# Redesigning a minibinder for YbjK

The target is the DNA-binding transcriptional regulator YbjK from Actinomycetes.

Target sequence: MSRTANELPHREHSMLRAVADGRVEMSSGREPDLFVDGACCCDQVTAHHLAHEELLEPSGSAAGGARVQAVLTESGKHLLGL

Starting binder: MKKSTLKSLAKLALDLRRKGKLEAYQTILDILASHLSPATVKSIETHIEIAREPDEPEHNVEQTRRNLEEIIDRDN

Here is the predicted structure of the unmutated complex.
């Protein structure tokens, strides 16, 4: 855990808040794409960064490239003050 | 109100947000909220806020415009 909420850029905050609200799905793989309310997030670079920092994770496994709901990790929850 | 009009309003809201015209932006969101479900308006707001910076790459802004149309098309 290396960042605080004050260091969280607005777009990252918006993406993580949507995850906390249960509105985000993610693809599987090393560079998962995020889908907010069913639409592909316009900034997939930031989306991949959030996954790489382990702030969000899939809620389960998916076969064949299917999407699964994303959930916050404990680090992600802490960063949002949840 | 027709969906084509709602889509135009949502794209206007994106432009207003990117220009920092926050009162006008909120007014448009209020109008959308009188015609679209709360969940749909929240989706519109989230996608706009992700792309709100004036220097956002144009392809990201265009993807956001397409997303806003798709979101409105799915409103029941």
């Amino acid at each position: 855990m290396s960042r605080t909420a004050n260091e969280l850029p607005h777009r990252e905050h918006s993406m993580l808040r949507a995850v906390a609200d249960g509105r985000v799905e993610m693809s599987s793989g090393r560079e998962p794409d995020l889908f907010v309310d069913g639409a592909c997030c316009c900034d997939q670079v930031t989306a991949h960064h959030l996954a790489h920092e382990e702030l969000l994770e899939p809620s389960g496994s998916a076969a064949g490239g299917a999407r699964v709901q994303a959930v916050l990790t404990e680090s992600g929850k802490h960063l949002l003050g949840l | 109100m027709k969906k084509s009009t709602l889509k135009s309003l949502a794209k206007l809201a994106l432009d207003l947000r990117r220009k920092g015209k926050l009162e006008a932006y909120q007014t448009i969101l209020d109008i959308l909220a009188s015609h679209l479900s709360p969940a749909t308006v929240k989706s519109i707001e989230t996608h706009i806020e992700i792309a709100r910076e004036p220097d956002e790459p144009e392809h990201n802004v265009e993807q956001t415009r397409r997303n806003l149309e798709e979101i409105i098309d799915r409103d029941n």

Nothing here is measured in the lab: both the structures and the effects on binding are computational predictions.

## K42R

If K42R is the only change to the starting binder, does predicted binding stay the same? Yes, roughly.

Binder K42, in helix 3, forms a salt bridge with target D21 and leans against target R23. Arginine loses the bridge and still touches R23, bringing like charges together. The bridge therefore seems dispensable. The starting binder remains the template, the best design so far and the parent of the next mutant.

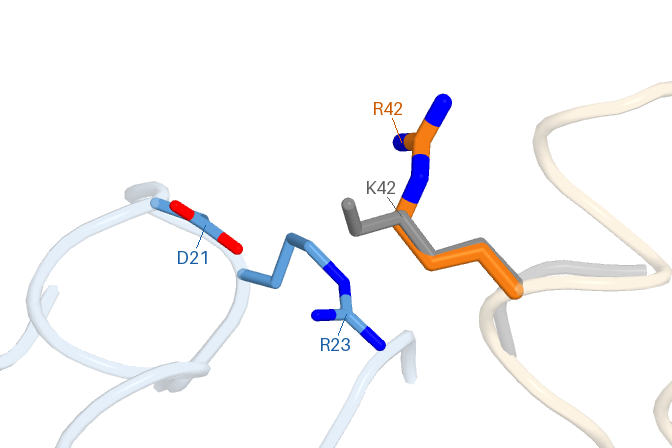
K42R near target D21 and R23, with the old side chain in gray, the new one in orange and target residues in blue. The close-ups each come from a single predicted structure, whose polar contacts are dashed; the discussion ignores those that don't recur across predictions.

## K42A, A51M and E56I

True or false: with K42A, A51M and E56I, the binder is predicted to bind less well than the template. True, far less well.

In the template, binder K42 and E56 form salt bridges with target D21 and R11, respectively, while binder A51 grazes target C42. The mutant cannot be placed reliably on the target. Lost charge pairing or crowding by methionine could be responsible, and the template stays.

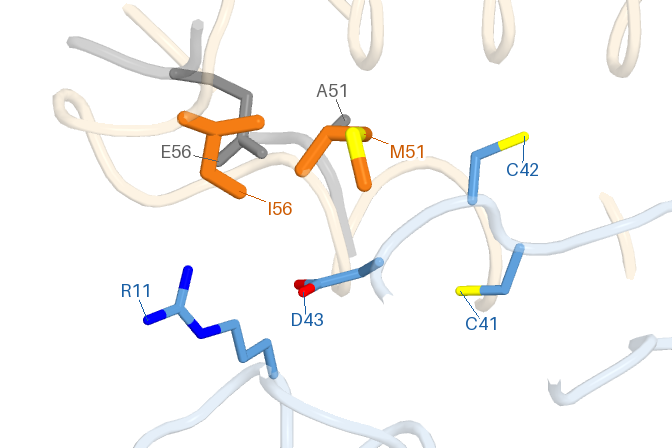
E56I and A51M with target R11, C41, C42 and D43.

## H47V, E49L and A51V

Would H47V, E49L and A51V make predicted binding worse or better? Much worse.

Binder H47 hydrogen-bonds to the backbone of target V36 and rests against target V36 and A39, whereas binder E49 and A51 make only glancing contact. Valine's side chain cannot form that bond, making H47V a plausible culprit, but there is no trustworthy model of the complex to check. The mutant is dropped.

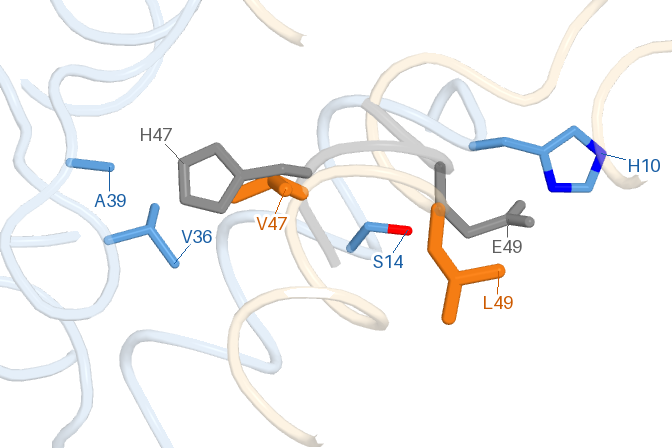
H47V and E49L with target H10, S14, V36 and A39.

## T46D, E49Y and T64Y

If only T46D, E49Y and T64Y separate a mutant from the template, does predicted binding hold steady? No, it falls sharply.

Binder T46 hydrogen-bonds to target R23 and touches target V36. Binder E49 and T64 only brush target S14 and C42. No convincing bound arrangement emerges, perhaps because a charge beside nonpolar V36 or the bulky tyrosines fit poorly. The template is unchanged.

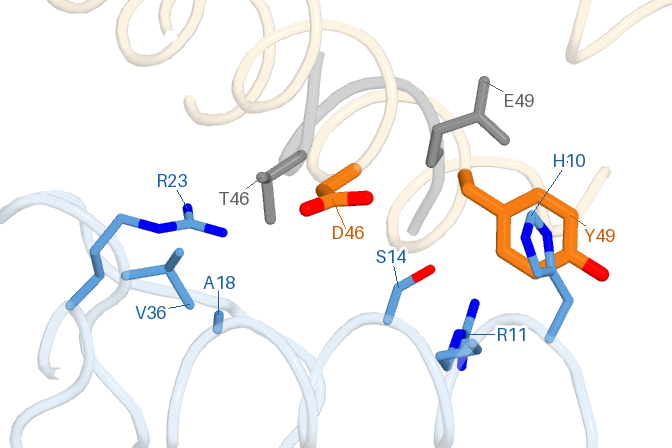
T46D and E49Y with target residues including H10, S14, R23 and V36.

## R52G

True or false: R52G weakens predicted binding. False; it improves it.

Binder R52, at the end of helix 3, lies against target H10 and hydrogen-bonds to it. Glycine makes no lasting contact, but binder R17 now bonds to H10, and binder E49 to target S14. Binder K42 loses its salt bridge with target D21. Removing the long side chain may let the neighbors settle more favorably. This mutant becomes the template.

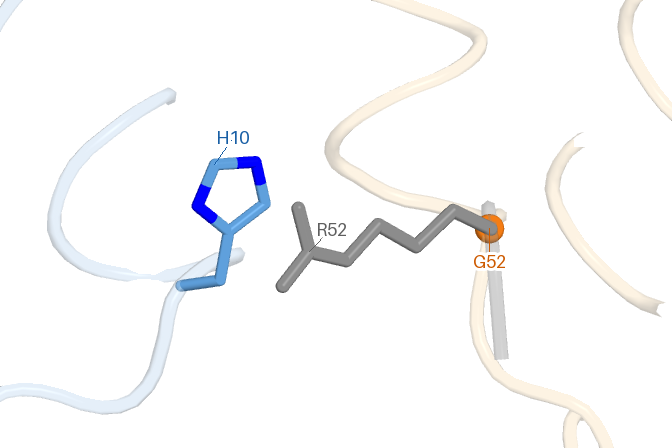
R52G with target H10.

## S43D, T46Y and E56K

Would S43D, T46Y and E56K help or hurt? They hurt predicted binding badly.

In the template, binder S43 hydrogen-bonds to target D37, binder T46 bonds to target R23, and binder E56 pairs with target R11. The mutant's placement is uncertain, but it would put an acid beside D37, a positive charge beside R11 and a large ring in threonine's space. Any of these could contribute, and none is kept.

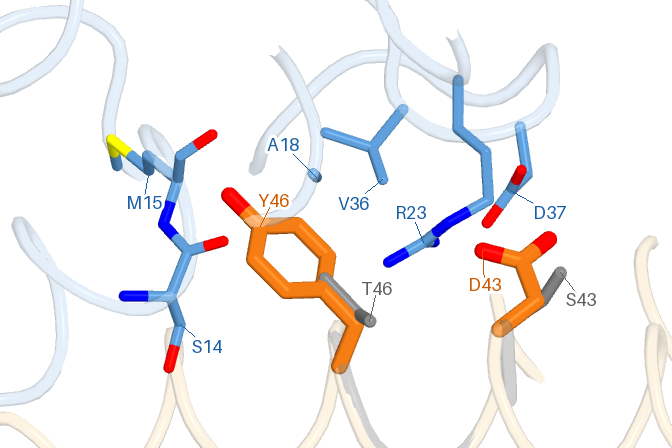
T46Y and S43D, overlaid on the template's pose, with target residues including R23, V36 and D37.

## H47F, E49M and N67D

With H47F, E49M and N67D as the only differences, is predicted binding unchanged? No, it is far weaker.

Phenylalanine preserves binder H47's packing against target V36 and A39 but loses the backbone hydrogen bond. Binder M49 still touches target H10 but gives up the bond to target S14. In helix 4, binder N67 contacts target A39 and bonds to the backbone of target C40, which aspartate hardly reaches. The lost hydrogen bonds probably matter, though their shares are unknown. The template stays.

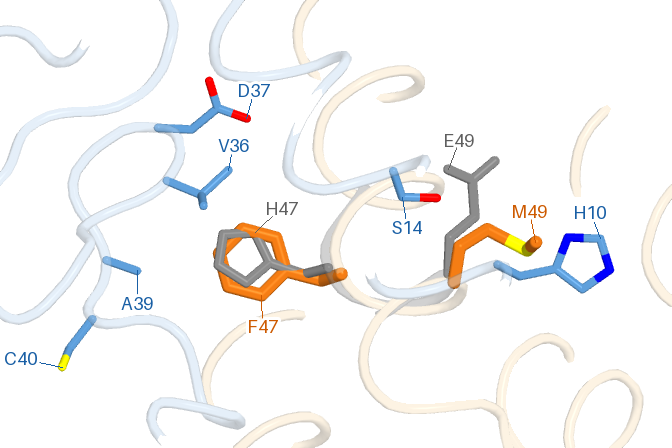
H47F and E49M with target residues including H10, S14, V36 and A39.

## E53D, E56M and N60Q

True or false: with E53D, E56M and N60Q, predicted binding falls short of the template's. False; it is better.

In the binder's loop, E53 only skims target R11, whereas the shorter D53 forms a salt bridge with it. Binder M56 trades its predecessor's bridge for packing against R11 and removes a negative charge near target D43. Binder Q60 keeps asparagine's contact with target C42, adds a hydrogen bond to its backbone and reaches D43.

Moving the bridge may preserve attraction while easing repulsion, though no substitution can be credited alone. All three enter the template.

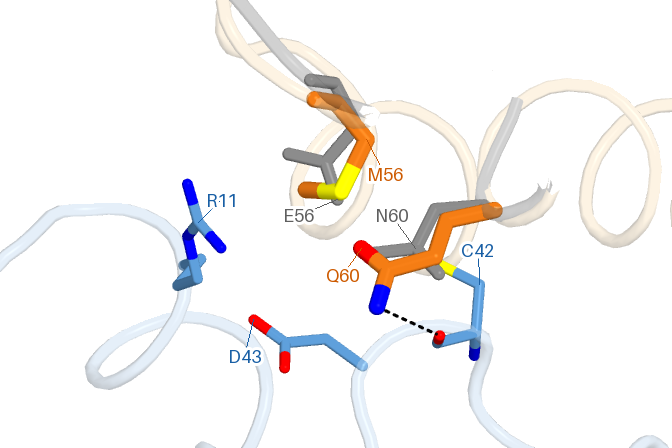
N60Q and E56M with target R11, C42 and D43.

## I50T, N67L and E70Y

Would I50T, N67L and E70Y make a worse binder or a better one? A far worse one, by prediction.

Binder I50 nestles against target M15 and C41, binder N67 bonds to the backbone of target C40, and binder E70 is peripheral. The mutant has no dependable bound model. Threonine offers less nonpolar surface and leucine lacks asparagine's hydrogen-bonding group, so both are suspects. Nothing is carried forward.

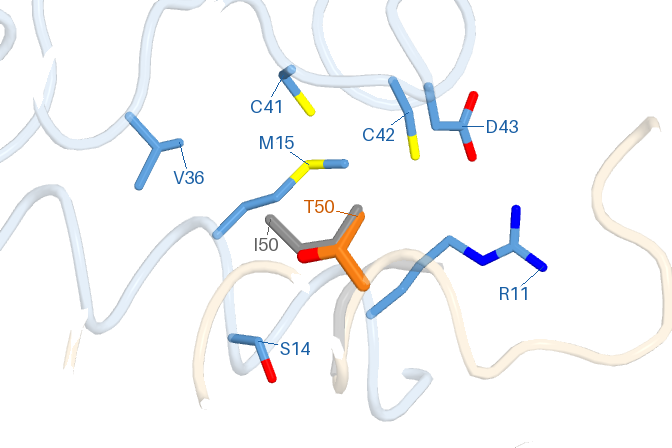
I50T, overlaid on the template's pose, with target residues including M15, V36 and C41.

## S43R, I50M and D53Y

If S43R, I50M and D53Y are the only changes, does predicted binding remain the same? No, it decreases.

Binder R43 touches target D37 without serine's hydrogen bond. Binder M50 keeps target M15 but swaps target C41 for S14 and V36. Binder Y53 lies against target R11 with no salt bridge, a plausible cost. Gains elsewhere, including binder K42's restored bridge to target D21, apparently do not compensate. The template stands.

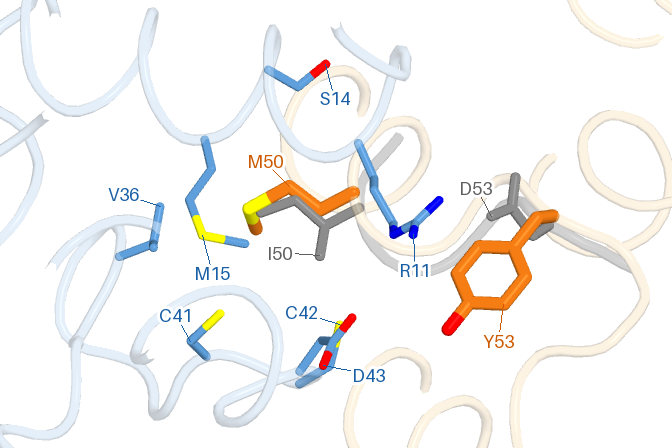
I50M and D53Y with target residues including R11, S14, M15 and V36.

## I50T

True or false: I50T alone lowers predicted binding. True, and by a lot.

Binder T50 still touches target M15 but no longer reaches target C41. This largely nonpolar patch probably suits isoleucine's hydrocarbon bulk much better than a smaller side chain with a hydroxyl group, which is costly to bury. The template keeps I50.

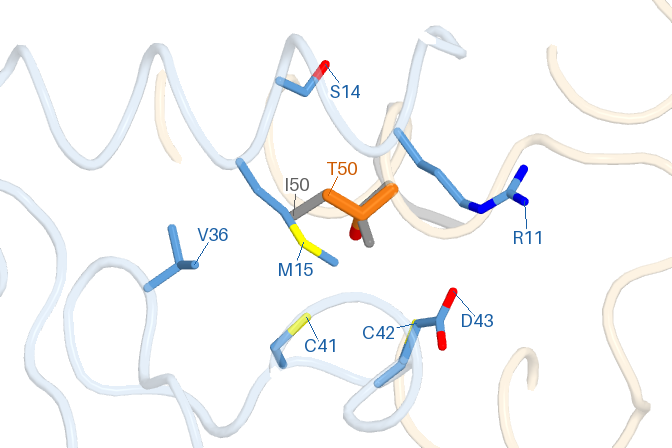
I50T with target residues including M15, V36 and C41.

## D53N, N67S and R74A

Would D53N, N67S and R74A weaken or strengthen predicted binding? They weaken it.

Neutral binder N53 loses the salt bridge to target R11. Binder S67 keeps the backbone bond to target C40 but lets go of target A39, which binder I71 now touches. Binder A74 loses arginine's bond to the backbone of target D37. The missing bridge is a reasonable suspect, though it is not tested alone. The mutant is set aside.

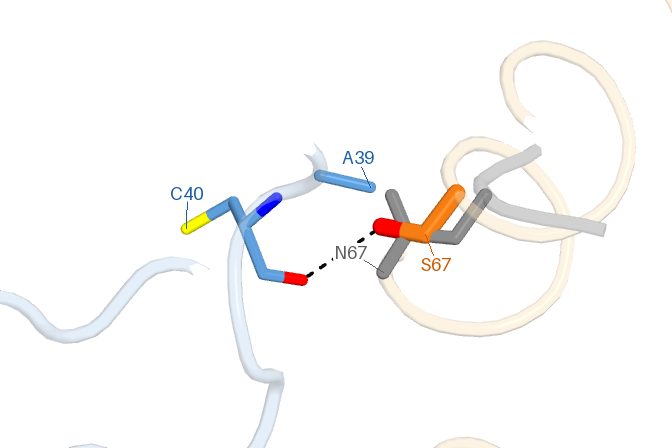
N67S with target A39 and C40.

## R74K

If R74K is the sole difference from the template, is predicted binding the same? Yes, about the same.

Lysine loses binder R74's hydrogen bond to the backbone of target D37 and finds no stable partner. That bond seems to contribute little. With no clear gain, the template keeps R74.

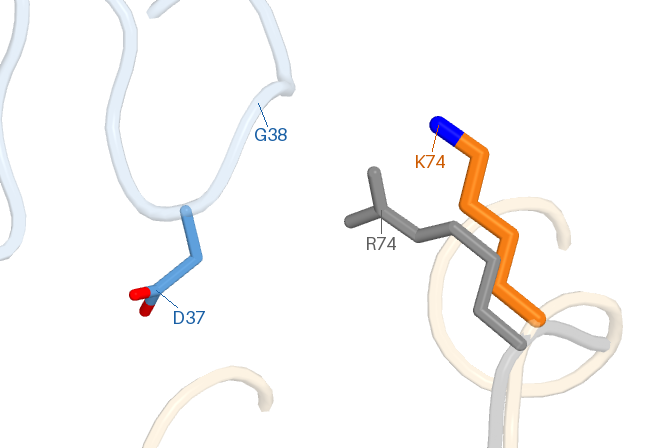
R74K with target D37 and G38.

## K42R, Q60Y and E70K

True or false: with K42R, Q60Y and E70K, the binder is expected to bind less well. True.

Binder R42 sits by the like-charged target R23, as lysine does, and binder K70 loses only a faint contact with target A39. Binder Y60 still covers target C42 and D43 but lacks glutamine's backbone hydrogen bond. Since K42R alone makes little difference in the starting binder, suspicion falls on that bond or the charge reversal at 70. The template stays.

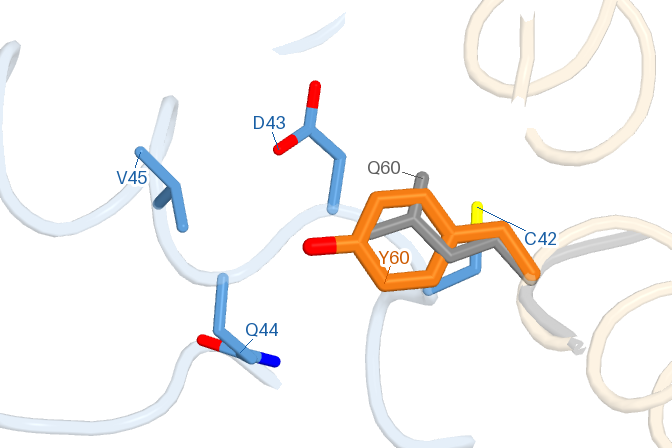
Q60Y with target C42, D43, Q44 and V45.

## A51G, M56D and Q60E

Would A51G, M56D and Q60E make predicted binding worse or better? Neither, to any clear degree.

Binder D56 and E60 both gain salt bridges to target R11, while binder G51 makes only light contact. However, E60 loses the backbone bond to target C42 and brings negative charge near target D43. Binder I50 gains a backbone bond to R11 but leaves target C41. The gains and losses may cancel, and the template is retained.

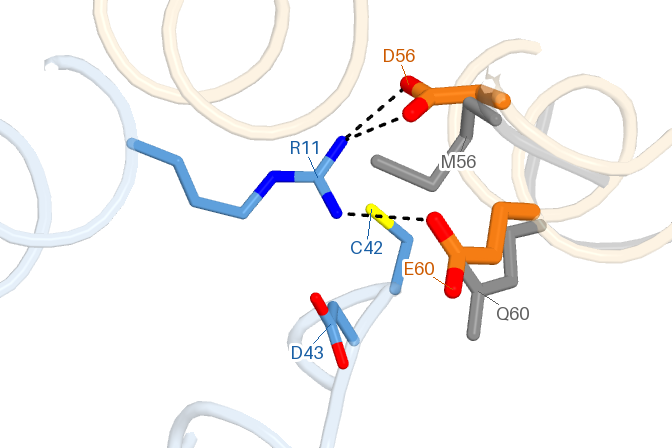
Q60E and M56D with target R11, C42 and D43.

## S43A, A51G and M56S

If a mutant differs only by S43A, A51G and M56S, does predicted binding stay level? No, it increases.

Binder A43 touches target D37 without serine's hydrogen bond, and binder G51, like alanine, hardly meets the target. Binder S56 replaces methionine's packing on target R11 with a hydrogen bond. Binder Q60 and the backbone of binder I50 also bond to R11, and binder E49 regains its bond to target S14.

Some packing on target V36 and A39 is lost, but surrounding R11 without adding charge near target D43 may outweigh that. The three substitutions join the template together.

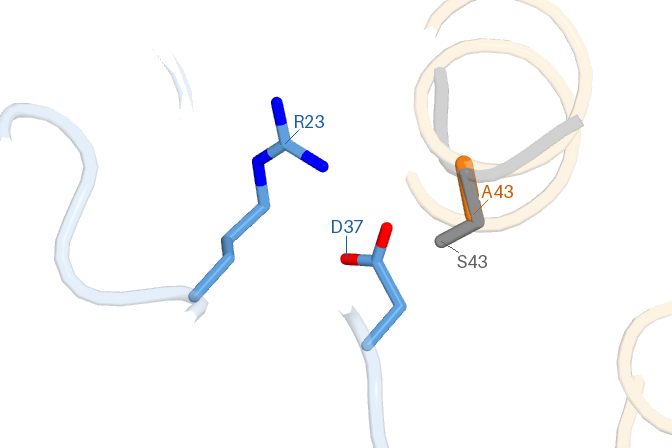
S43A with target R23 and D37.

## R74M

True or false: R74M costs the binder predicted affinity. False; it does about as well.

Methionine only grazes target D37, where binder R74 makes a backbone hydrogen bond. As with lysine, the bond appears optional, and here the positive charge does too. The template is unchanged.

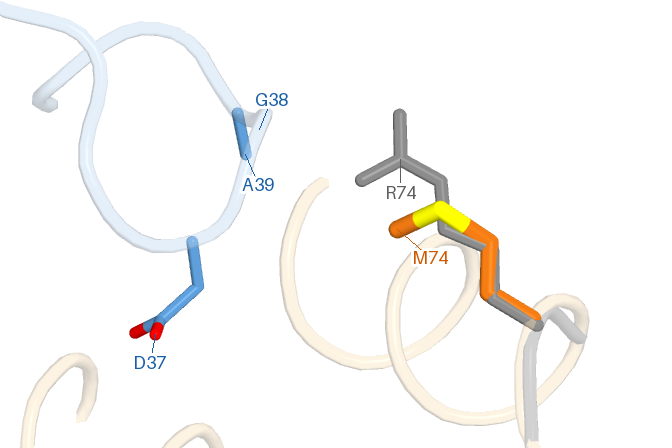
R74M with target D37, G38 and A39.

## E49V

Would E49V lower or raise predicted binding? Neither; it stays about the same.

Binder E49 touches target H10 and hydrogen-bonds to target S14, while valine simply rests against both. New hydrogen bonds from the backbone of binder T46 to S14, and from binder H47 to target D37, may make up the difference. The template keeps E49.

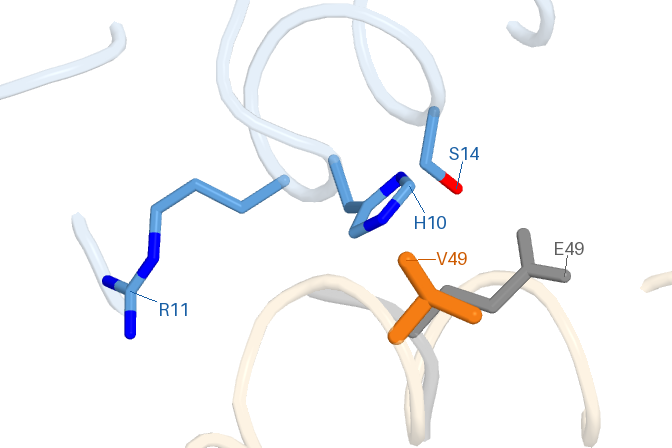
E49V with target H10, R11 and S14.

## What YbjK wants from a binder

The best design overall carries S43A, A51G, R52G, E53D, E56S and N60Q relative to the start, and is predicted to bind far better, with a confidently modelled interface.

Its sequence: MKKSTLKSLAKLALDLRRKGKLEAYQTILDILASHLSPATVKAIETHIEIGGDPDSPEHQVEQTRRNLEEIIDRDN

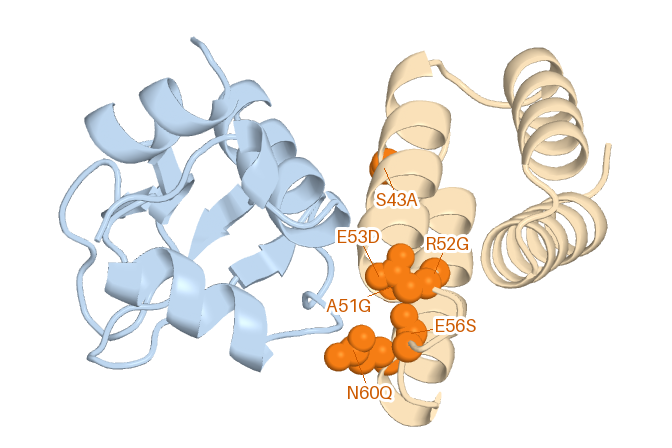
The whole final complex, with the target in pale blue, the binder in pale orange and side chains that differ from the start as orange spheres.

The predictions favor a hydrophobic anchor surrounded by well-placed polar groups. The clearest case is isoleucine at binder position 50, against target M15, where threonine alone causes a large predicted loss.

Evidence from combined substitutions is less direct. It favors side chains that hydrogen-bond to the target's backbone: binder H47 to V36, Q60 to C42 and N67 to C40. It also favors a compact binder T46 bonding to target R23. Around target R11, the preferred arrangement is a salt bridge from binder D53, supported by the neutral, polar S56 and Q60. Glycine fares better than arginine at binder position 52, while positions 42, 49 and 74 tolerate the single substitutions tried.

The predictions argue against making the anchor smaller and polar, replacing hydrogen-bonding residues at binder positions 46, 47 and 60 with aromatic rings, removing the charge at 53, or placing like charges opposite target R11 and D37. Extra acids at binder positions 56 and 60 bring no clear predicted gain, perhaps because target D43 lies so close to R11.